Antibody design against a Sel1 repeat family protein

The site on this Sel1 repeat family protein, from a Gammaproteobacteria bacterium, posed a problem of mixed chemistry. Its helices carried aromatic and aliphatic side chains among many charged ones, so a binder had to cover greasy surface without stranding those charges away from water. All structures and outcomes here were computed, and none was measured.

Target sequence: MKAAEQGDAEAQFHLGLIYDLGDGVPEDNATAMHWYQKAAEQGEVRAQVNLGSMYARGDGVLKDDMAAFNWYQKAAELGFAMAQYNVGVMYDFGRGVPENEVMAVHWYQKSAKQGDFFAQWNLAVKLYNGEGVAEDKVQAYAWIDIAAERSNNSEIIDVKEIIASTLTQAEIAAAENLSIELSKTSDRKAE

Starting antibody Fv: VH: QVQLVQSGAEVKKPGASVKLSCKASGYTLGYYIAHWVRQAPGQSLEWLGWILQKKRKTQYSQKFQDRVTITRDTSARTSYMELSSLRSGDTAVYFCARSFGLPPFLELLYWGKGTLVTVSS VL: DIQMTQSPDSLAVSLGERATINCKSSQSLYNEKDKINLLAWYQQKPGQPPKVLIYWADKRASGVPDRFSASGSGTDFTLTISSLQAADVAVYYCHQTLDDRWTFGQGTKVEIK

The predicted pose of the binder on its target:
């Protein structure tokens, strides 16, 4: 608390989180936003993401997709996978920024390589359909295979089977090898 | 797991309008198609229309095209169906359903639990 | 619009026996690009939403028991329950997605004899 008032960015983030969750105090989105703002301006990535999310939902502030995009973009440039996913989504749907499928794929790729499950799923869909990227059903299978390992969701299993039905046996083998290689990249990020 | 959460039951007078909502939770593909289908008591399924969420493109049943409007709010992951000029024959359970935007995967629908709309004087 | 006609309208089958439901479309449901038939089968139990059983005319959806199978192409399609169980009492619908205006068959009610 005193550290947050003295400008400690991590303390500011945690104080924002306390008011955001109502942990030992009444939930107060305006106060949470105040402390997140201070931490985010100092480059605290989690505060940038949470502040972006508050603008995207309109929690204690009028919904503002442009403000949400700007804060997510800052965290994404710092390499935070969840922020990269959210920037990808905002380009994909034209939220706070004009719709741009090429940029959506760019940010999904960065996030997916860091193991973000939702980015892996969305990237697979983009590759399957050739939207913002050249159609590549082998790579689409590889990404959905990685995402499916982390979920019992029947939709992911169904999608994996659908993509497989469009591939030869040789292509499936290539995609499974690619899946293994892409998973190694994700594991290295956990160090 | 993706679940479709539909708005609550409605009781309406003839001549009124009703607007129903359907929110997707869990995983969301940016390319799903939202469908609206109704079922009157003891009757078959009756397709009302669809909306392609990303491009705002719609298609309606010819029977309903003059009275039905399907809209969406992509930020809230929600589809809306509005039916105007209600009559007693519109009493039904109204389902939302979604499909993946992965041609030819469009046949695989995931359904909400339905919303009862009762039209009575 | 593509018309979908199911037969029979209702069917009573003894436990453990085979149930067969037919669906006919007014035009071919074969998609030349993907080389599949764009027909699905749905099961609806009382008070529940429909549940997908079969897609692409012959592919079982995830979690659907092996006793459900389907075949057909073009305009003529069949759903088979190889050994009817009490849990299979439901109305079954065929459904086409070839055309932008989706249509359902009128349904086939399956009961225990």
């Amino acid at each position: 608390m005193k550290a947050a008032e003295q400008g400690d960015a991590e303390a500011q983030f945690h104080l924002g989180l306390i008011y955001d969750l109502g942990d030992g105090v009444p939930e107060d989105n305006a106060t949470a936003m105040h402390w997140y703002q201070k931490a985010a301006e100092q480059g605290e990535v989690r505060a940038q993401v949470n502040l972006g999310s508050m603008y995207a939902r309109g929690d204690g502030v009028l919904k503002d997709d442009m403000a949400a995009f700007n804060w997510y973009q800052k965290a994404a440039e710092l390499g935070f996978a969840m922020a990269q996913y959210n920037v990808g989504v905002m380009y994909d749907f034209g939220r706070g920024v004009p719709e741009n499928e090429v940029m959506a794929v760019h940010w999904y790729q960065k996030s997916a390589k860091q193991g973000d499950f939702f980015a892996q799923w969305n990237l697979a869909v983009k590759l399957y359909n050739g939207e913002g990227v050249a159609e590549d059903k082998v790579q689409a299978y590889a990404w959905i295979d990685i995402a499916a390992e982390r979920s019992n969701n029947s939709e992911i299993i169904d999608v994996k089977e659908i993509i497989a039905s469009t591939l030869t046996q040789a292509e499936i083998a290539a995609a499974e090898n690619l899946s293994i290689e892409l998973s190694k990249t994700s594991d290295r990020k956990a160090e | 797991q993706v679940q479709l959460v539909q708005s609550g039951a409605e009781v309406k007078k003839p001549g009124a309008s009703v607007k129903l909502s359907c929110k997707a939770s869990g995983y969301t593909l940016g390319y799903y198609i939202a469908h609206w289908v109704r079922q009157a008591p003891g009757q078959s399924l009756e397709w009302l229309g669809w909306i392609l969420q990303k491009k705002r493109k719609t298609q309606y049943s010819q029977k309903f095209q003059d009275r039905v409007t399907i809209t969406r709010d992509t930020s809230a992951r929600t589809s809306y169906m509005e039916l105007s000029s209600l009559r007693s024959g519109d009493t039904a359970v109204y389902f939302c359903a979604r499909s993946f935007g992965l041609p030819p995967f469009l046949e695989l629908l995931y359904w909400g639990k339905g919303t009862l709309v009762t039209v009575s004087s | 619009d593509i018309q979908m006609t199911q037969s029979p309208d209702s069917l009573a089958v003894s436990l453990g026996e085979r149930a067969t439901i037919n669906c006919k479309s007014s035009q071919s449901l074969y998609n030349e690009k993907d080389k599949i038939n764009l027909l699905a089968w749905y099961q609806q139990k009382p008070g529940q939403p429909p549940k997908v059983l079969i897609y692409w005319a012959d592919k079982r959806a995830s979690g659907v028991p092996d006793r459900f199978s389907a075949s057909g192409s073009g305009t003529d399609f069949t759903l088979t329950i190889s050994s009817l169980q009490a849990a299979d009492v439901a109305v079954y619908y065929c459904h086409q997605t070839l055309d932008d205006r989706w249509t359902f068959g009128q349904g086939t009610k399956v009961e225990i004899k």

Numbering runs sequentially along each chain. HC and LC mark the antibody's heavy and light chains, and residues without either label belong to the target. Each step was made from the working design, the best so far, and compared with it. The starting antibody had no reliably predicted position on the target.

Step 1 put serine in place of HC Tyr31 in CDR-H1 and phenylalanine in place of HC Tyr110 in CDR-H3. Neither tyrosine had an assignable contact. The pair was predicted to be neutral and was set aside. Docking remained uncertain, so little was learned about either position.

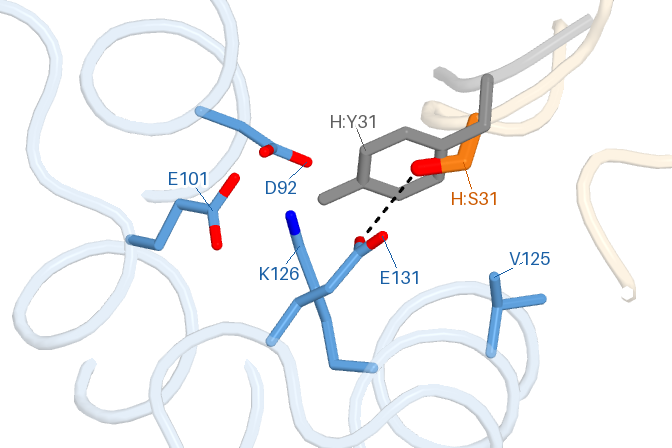
Serine in place of HC Tyr31 with target Asp92, Val125 and Lys126, showing the old side chain in gray, the new in orange and target residues in blue. In every panel, a dashed line is a polar contact in that particular model; a bond that most other predictions lack is treated as absent in the text.

Step 2 tried leucine in place of HC Gly30 and serine in place of HC Tyr31, neighbors with no defined partners. Computed binding stayed about level, and the mutations were dropped. The antibody still had not settled on the target.

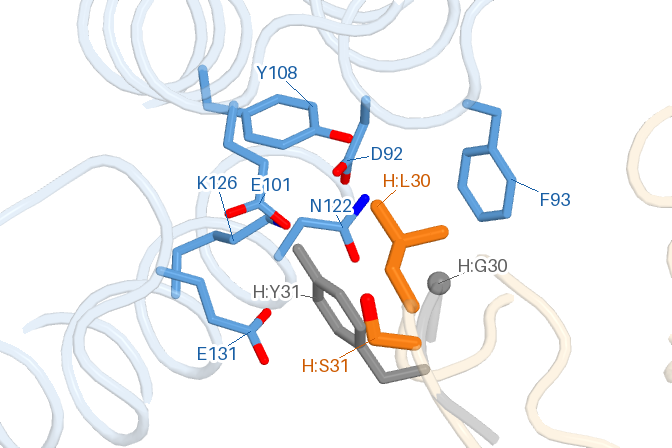
Leucine in place of HC Gly30 and serine in place of HC Tyr31, with target Asp92, Phe93 and Tyr108.

Step 3 placed lysine in place of HC Arg98 and arginine in place of HC Leu102, both in CDR-H3 and without known contacts. The variant was inferior by the score and was discarded. No dependable complex emerged to explain why.

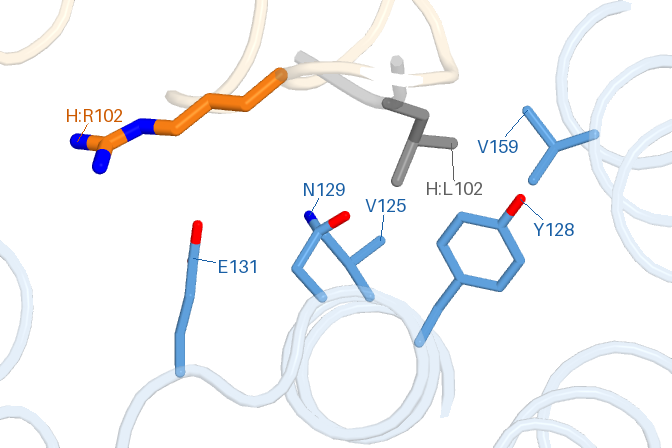
Arginine in place of HC Leu102, with target Val125, Tyr128 and Val159.

Step 4 tested leucine in place of HC Gly30 alone, where the glycine had no established contact. This was predicted to be beneficial and became the working design. The antibody now docked convincingly, with the leucine against Val89 and Phe93, probably covering a hydrophobic patch that glycine could not reach. The same leucine had brought no gain in step 2, which suggested that it needed HC Tyr31 beside it.

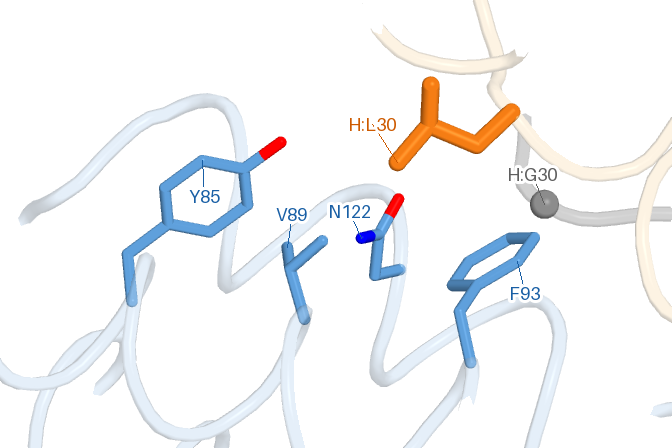
Leucine in place of HC Gly30, with target Tyr85, Val89 and Phe93.

Step 5 introduced asparagine in place of HC Phe100 and alanine in place of HC Pro103, both in CDR-H3. The phenylalanine had rested on Glu155, Asp158, Val159 and Ile162, while the proline's backbone hydrogen-bonded to Tyr128. Computed binding went down, and the pair was rejected. Docking became uncertain again. A small amide may have covered the ring's patch poorly, though the two mutations were not separated.

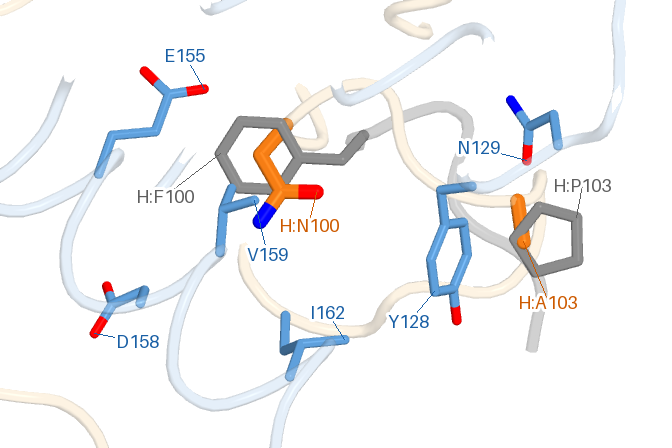
Asparagine in place of HC Phe100 and alanine in place of HC Pro103, with target Tyr128, Val159 and Ile162.

Step 6 used tryptophan in place of HC Tyr27 and isoleucine in place of HC Leu29, in CDR-H1. The tyrosine had touched Phe118 and made a backbone hydrogen bond to Asn153, and the leucine had touched Trp121. The result was expected to be a weaker binder and was not kept. It had no reliable placement, perhaps because the larger ring or the branching near the backbone crowded the loop.

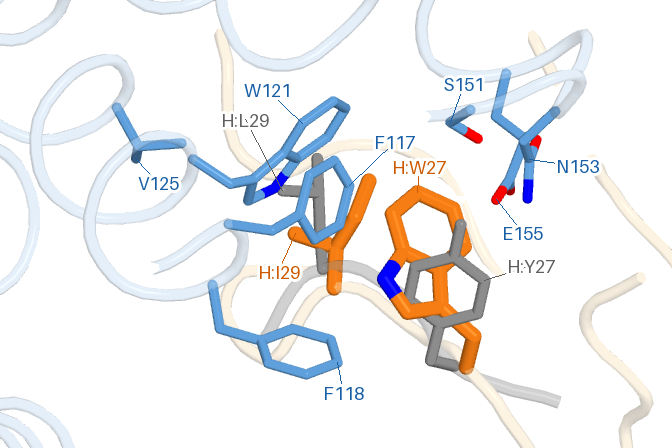
Tryptophan in place of HC Tyr27 and isoleucine in place of HC Leu29, with target Phe118, Trp121 and Asn153.

Step 7 combined alanine in place of HC Pro103, whose backbone bonded to Tyr128, with proline in place of HC Leu108, which lay against Ile162. Computed binding went up, and both were carried forward. The alanine kept the backbone bond, while the new proline made no lasting contact. HC Leu109 now met Asp158, HC Tyr110 met Glu155 and LC Trp56 met Ser165, although the bond from HC Tyr27 to Asn153 and a salt bridge from HC Lys55 to Glu101 disappeared. Moving the proline may have reshaped CDR-H3. The alanine's acceptability here also made asparagine the likelier culprit in step 5.

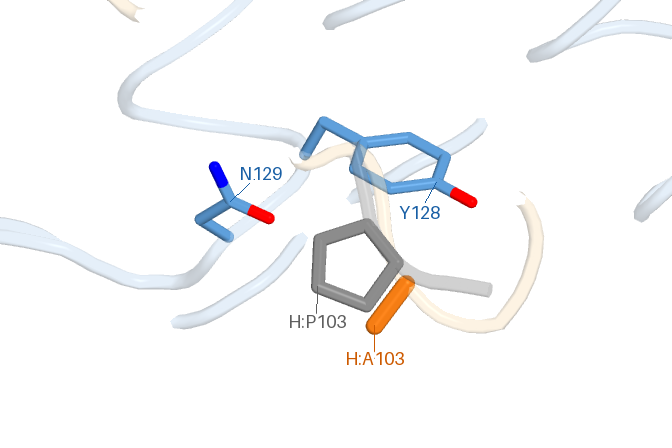
Alanine in place of HC Pro103, with target Tyr128 and Asn129.

Step 8 put tyrosine in place of HC Leu102 and asparagine in place of HC Phe105. Both old residues had touched Ile162, and the leucine also reached Tyr128 and Val159. The pair was predicted to be strongly deleterious and was discarded. No credible complex remained, plausibly because added bulk and polarity suited this nonpolar patch badly.

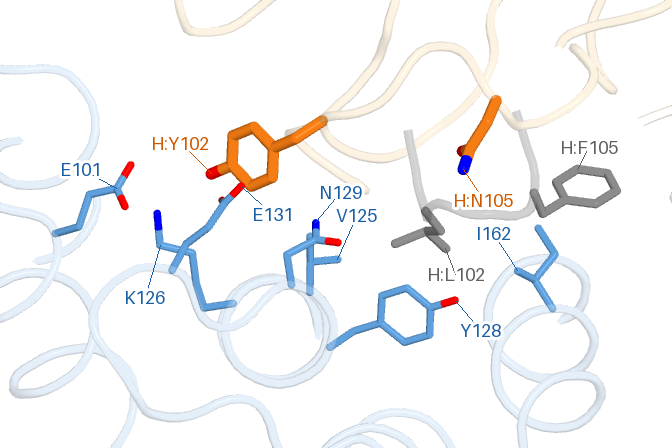
Tyrosine in place of HC Leu102 and asparagine in place of HC Phe105, overlaid on the earlier design's pose with target Val125, Tyr128 and Ile162.

Step 9 tried asparagine in place of HC Tyr31 and arginine in place of HC Phe100. The tyrosine had hydrogen-bonded to Asp92 and Tyr108 while lying against Asp92, Phe93, Asn122, Val125 and Lys126, and the phenylalanine had covered Glu155, Asp158, Val159 and Ile162. Computed binding fell sharply, so neither was retained. Docking was no longer defined. The nearby acids apparently could not reward arginine enough to offset losing both rings.

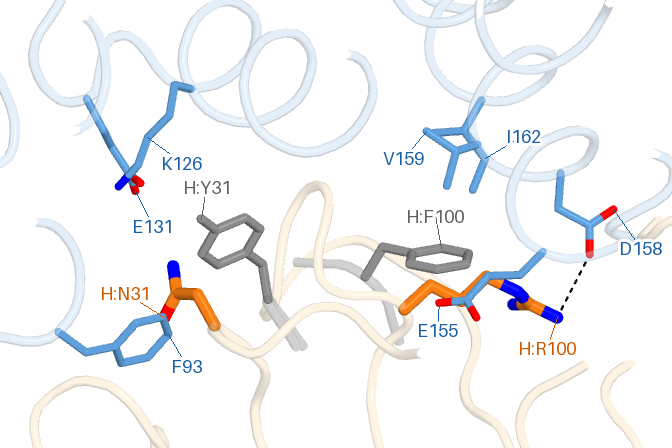
Asparagine in place of HC Tyr31 and arginine in place of HC Phe100, with target Phe93, Glu155, Asp158 and Val159.

Step 10 tested histidine in place of HC Phe100, on the same patch from Glu155 to Ile162. It was about equal by the score, and the working design kept phenylalanine. Histidine held on to Glu155 and Val159 but not Asp158 or Ile162, suggesting that a flat ring could do the essential work even when smaller and more polar.

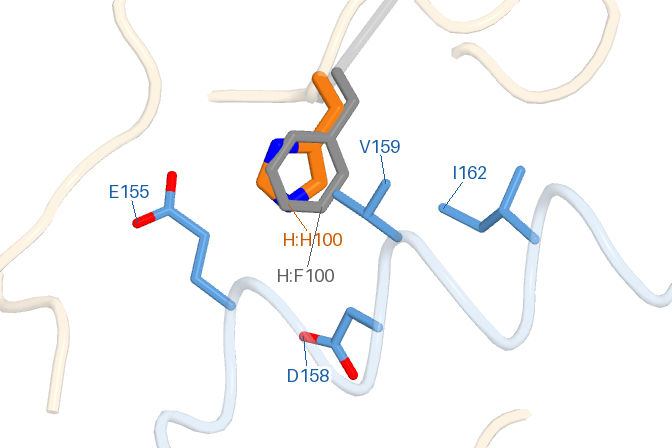
Histidine in place of HC Phe100, with target Glu155, Asp158, Val159 and Ile162.

Step 11 placed leucine in place of HC Tyr31, whose ring sat among Phe93, Val125 and Lys126 and which bonded to Asp92 and Tyr108. This was expected to be a weaker binder and was dropped. Leucine reached only Val125. A new salt bridge from HC Lys55 to Glu99 and a hydrogen bond from HC Thr74 to Lys63 did not compensate. The pocket seemed to need tyrosine's reach and hydroxyl as well as its hydrophobicity.

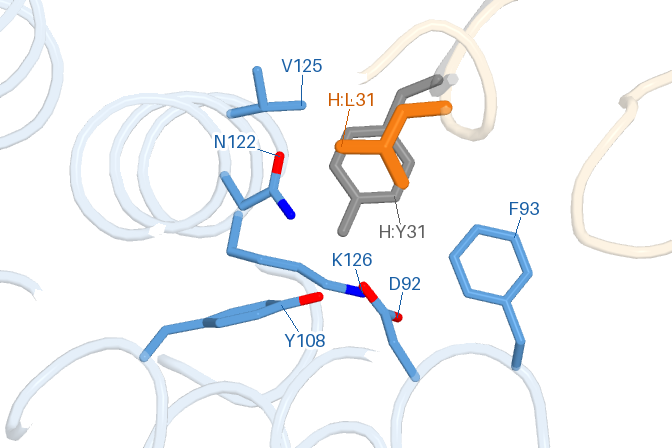
Leucine in place of HC Tyr31, with target Asp92, Phe93, Tyr108 and Val125.

Step 12 introduced asparagine in place of HC Gly101, which grazed Asn129, and lysine in place of HC Ala103, whose backbone bonded to Tyr128. The variant was superior by the score and became the working design. The asparagine's backbone bonded to Asn129, and the lysine preserved the Tyr128 bond. In CDR-H1, HC Leu29 gained Phe118 and Ile156, and the HC Leu30 backbone bonded to Trp121. The benefit may have come from better overall seating, and neither mutation could be credited alone.

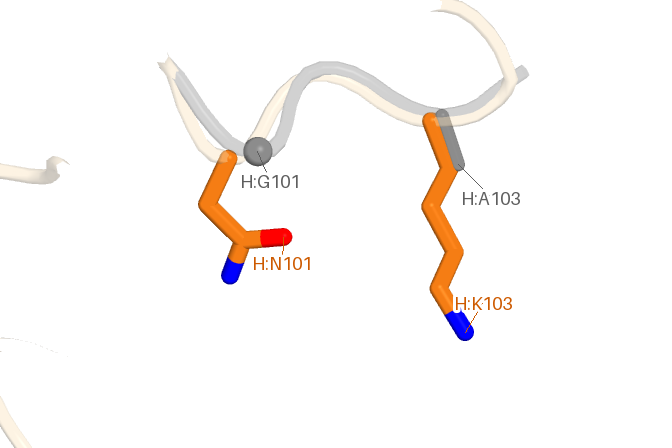
Asparagine in place of HC Gly101 and lysine in place of HC Ala103, with no target residue near enough to be drawn.

Step 13 paired serine in place of HC Tyr31, still in its pocket by Asp92 and Tyr108, with histidine in place of HC Phe100, which now touched Trp121, Glu155 and Val159. Computed binding went down, and the pair was rejected. Serine only brushed Phe93, histidine kept only Val159, and the recent gains at HC Leu29 and HC Leu30 vanished. Since histidine had been tolerated earlier, the missing tyrosine was the likelier cause.

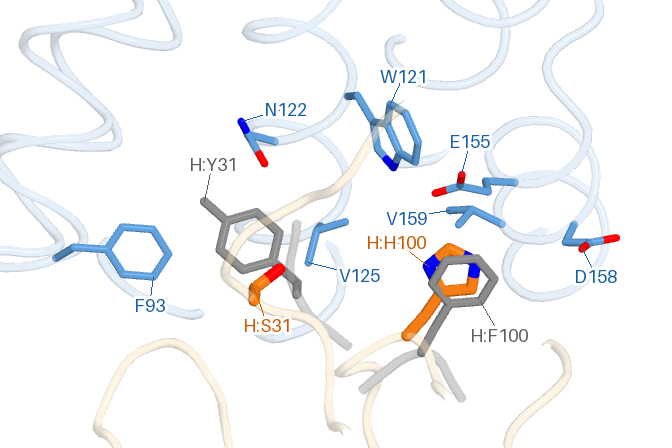
Serine in place of HC Tyr31 and histidine in place of HC Phe100, with target Phe93, Trp121 and Val159.

Step 14 used methionine in place of HC Lys54 in CDR-H2 and glutamate in place of HC Leu102. Despite the like charge of nearby Lys126, the lysine had formed salt bridges with Asp92, Glu99 and Glu101, bonded to the Asp92 backbone and touched Phe93. The leucine had contacted Val125, Tyr128, Val159 and Ile162. The variant was far inferior by the score and was discarded. It lacked a trustworthy placement. Stripping a cation from an acidic cluster and pushing an anion into a greasy patch could each have been costly.

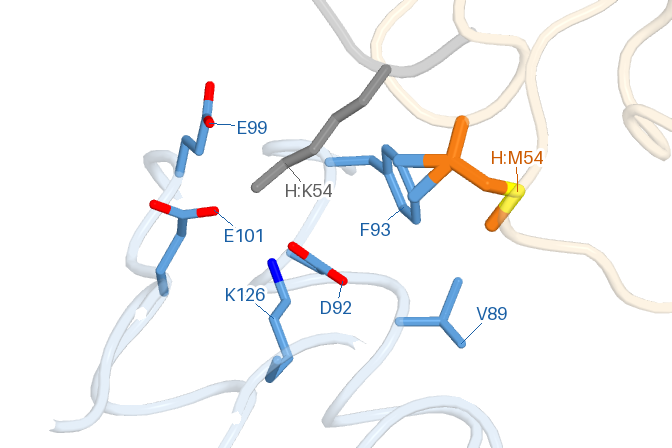
Methionine in place of HC Lys54, with target Asp92, Glu99, Glu101 and Lys126.

Step 15 put tryptophan in place of HC Lys103, backbone-bonded to Tyr128, and histidine in place of HC Tyr110, which lay on Glu155 and hydrogen-bonded to Asp158. The pair was predicted to be deleterious and was not kept. The Tyr128 bond survived, but histidine scarcely reached either acid, and HC Leu29 lost Phe118. The shorter side chain at HC 110 was a plausible cause, though tryptophan may have contributed.

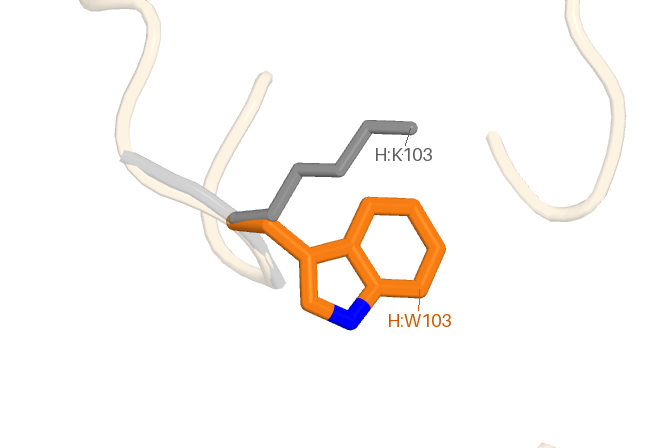
Tryptophan in place of HC Lys103, with no target residue within drawing range.

Step 16 tried glycine in place of HC Leu29 and valine in place of LC Ala61 in CDR-L2. The leucine had touched Phe117, Phe118, Trp121, Glu155 and Ile156, whereas the alanine had no persistent partner. The result was expected to be a stronger binder, and both mutations were adopted. The glycine backbone hydrogen-bonded to Glu155, and the valine stayed out of contact. HC Phe100 traded Trp121 for Asp158, and HC Leu30 lost its bond to Trp121. Glycine may have let the loop approach Glu155, but the contacts did not fully explain a gain after so much packing was lost.

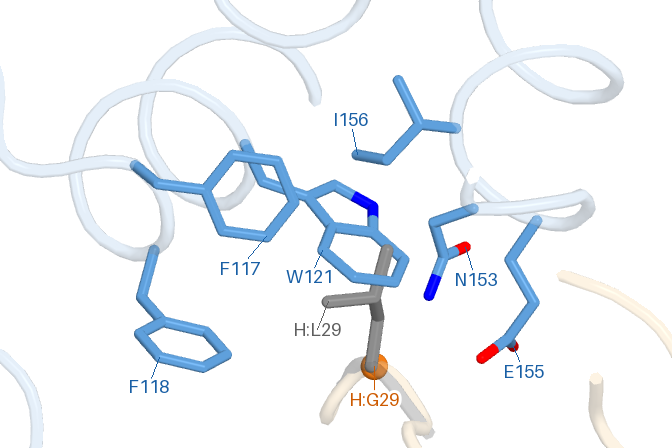
Glycine in place of HC Leu29, with target Phe118, Trp121, Glu155 and Ile156.

Step 17 combined serine in place of HC Tyr31, again bonded to Asp92 and Tyr108, with serine in place of LC Thr97, a CDR-L3 residue with no regular target contact. Computed binding went down, and the working design stood. Serine at HC 31 just grazed Phe93, HC Leu30 left Val89 and Phe93, and HC Gly29 lost Glu155. New hydrogen bonds from HC Tyr27 to Tyr85 and Asn122 did not make up for this. HC Tyr31 had probably been holding its neighbors in place.

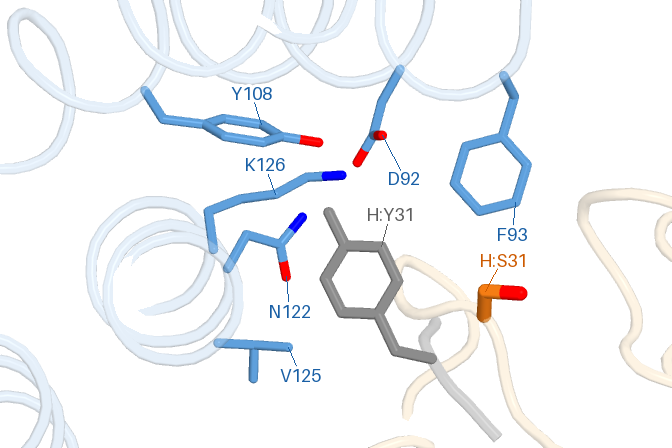
Serine in place of HC Tyr31, with target Asp92, Phe93, Tyr108 and Lys126.

The best design was that of step 16, predicted to bind far better than the start through a confidently modelled interface. It carried HC Gly29, Leu30, Asn101, Lys103 and Pro108, together with LC Val61.

Final design: VH: QVQLVQSGAEVKKPGASVKLSCKASGYTGLYYIAHWVRQAPGQSLEWLGWILQKKRKTQYSQKFQDRVTITRDTSARTSYMELSSLRSGDTAVYFCARSFNLKPFLEPLYWGKGTLVTVSS VL: DIQMTQSPDSLAVSLGERATINCKSSQSLYNEKDKINLLAWYQQKPGQPPKVLIYWADKRVSGVPDRFSASGSGTDFTLTISSLQAADVAVYYCHQTLDDRWTFGQGTKVEIK

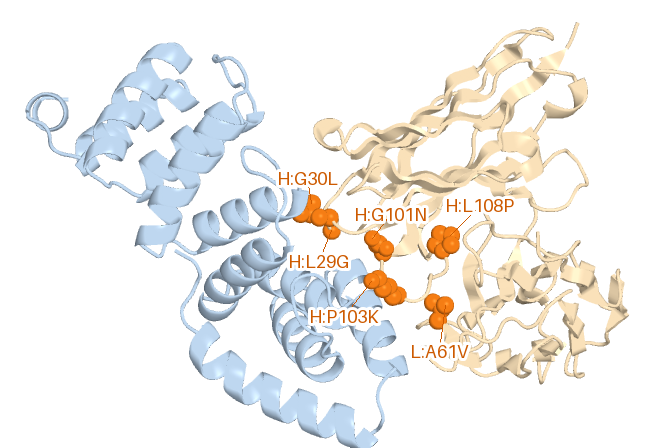
The whole final complex, with the target in pale blue, the binder in pale orange and side chains that differ from the start as orange spheres.

The predictions favored an interface carried mainly by the heavy chain. The clearest preferences were leucine at HC 30, against Val89 and Phe93, and tyrosine at HC 31, bonded to Asp92 and Tyr108. With evidence mostly from paired mutations, they also favored a ring at HC 100 over Val159, an aliphatic side chain at HC 102 among Val125, Tyr128 and Ile162, and tyrosine at HC 110 reaching Asp158. Lysines suited the acidic edge, where the final model paired HC Lys54 with Asp92, Glu99 and Glu101, HC Lys55 with Glu99, and HC Lys103 with Glu131. Backbone bonds from HC 29, 101 and 103 and light-chain contacts along the helix bearing Ile162 completed the fit. The predictions argued against shrinking HC Tyr31, placing charged or bulky polar groups at HC 102, giving up the ring at HC 100, and neutralizing HC Lys54.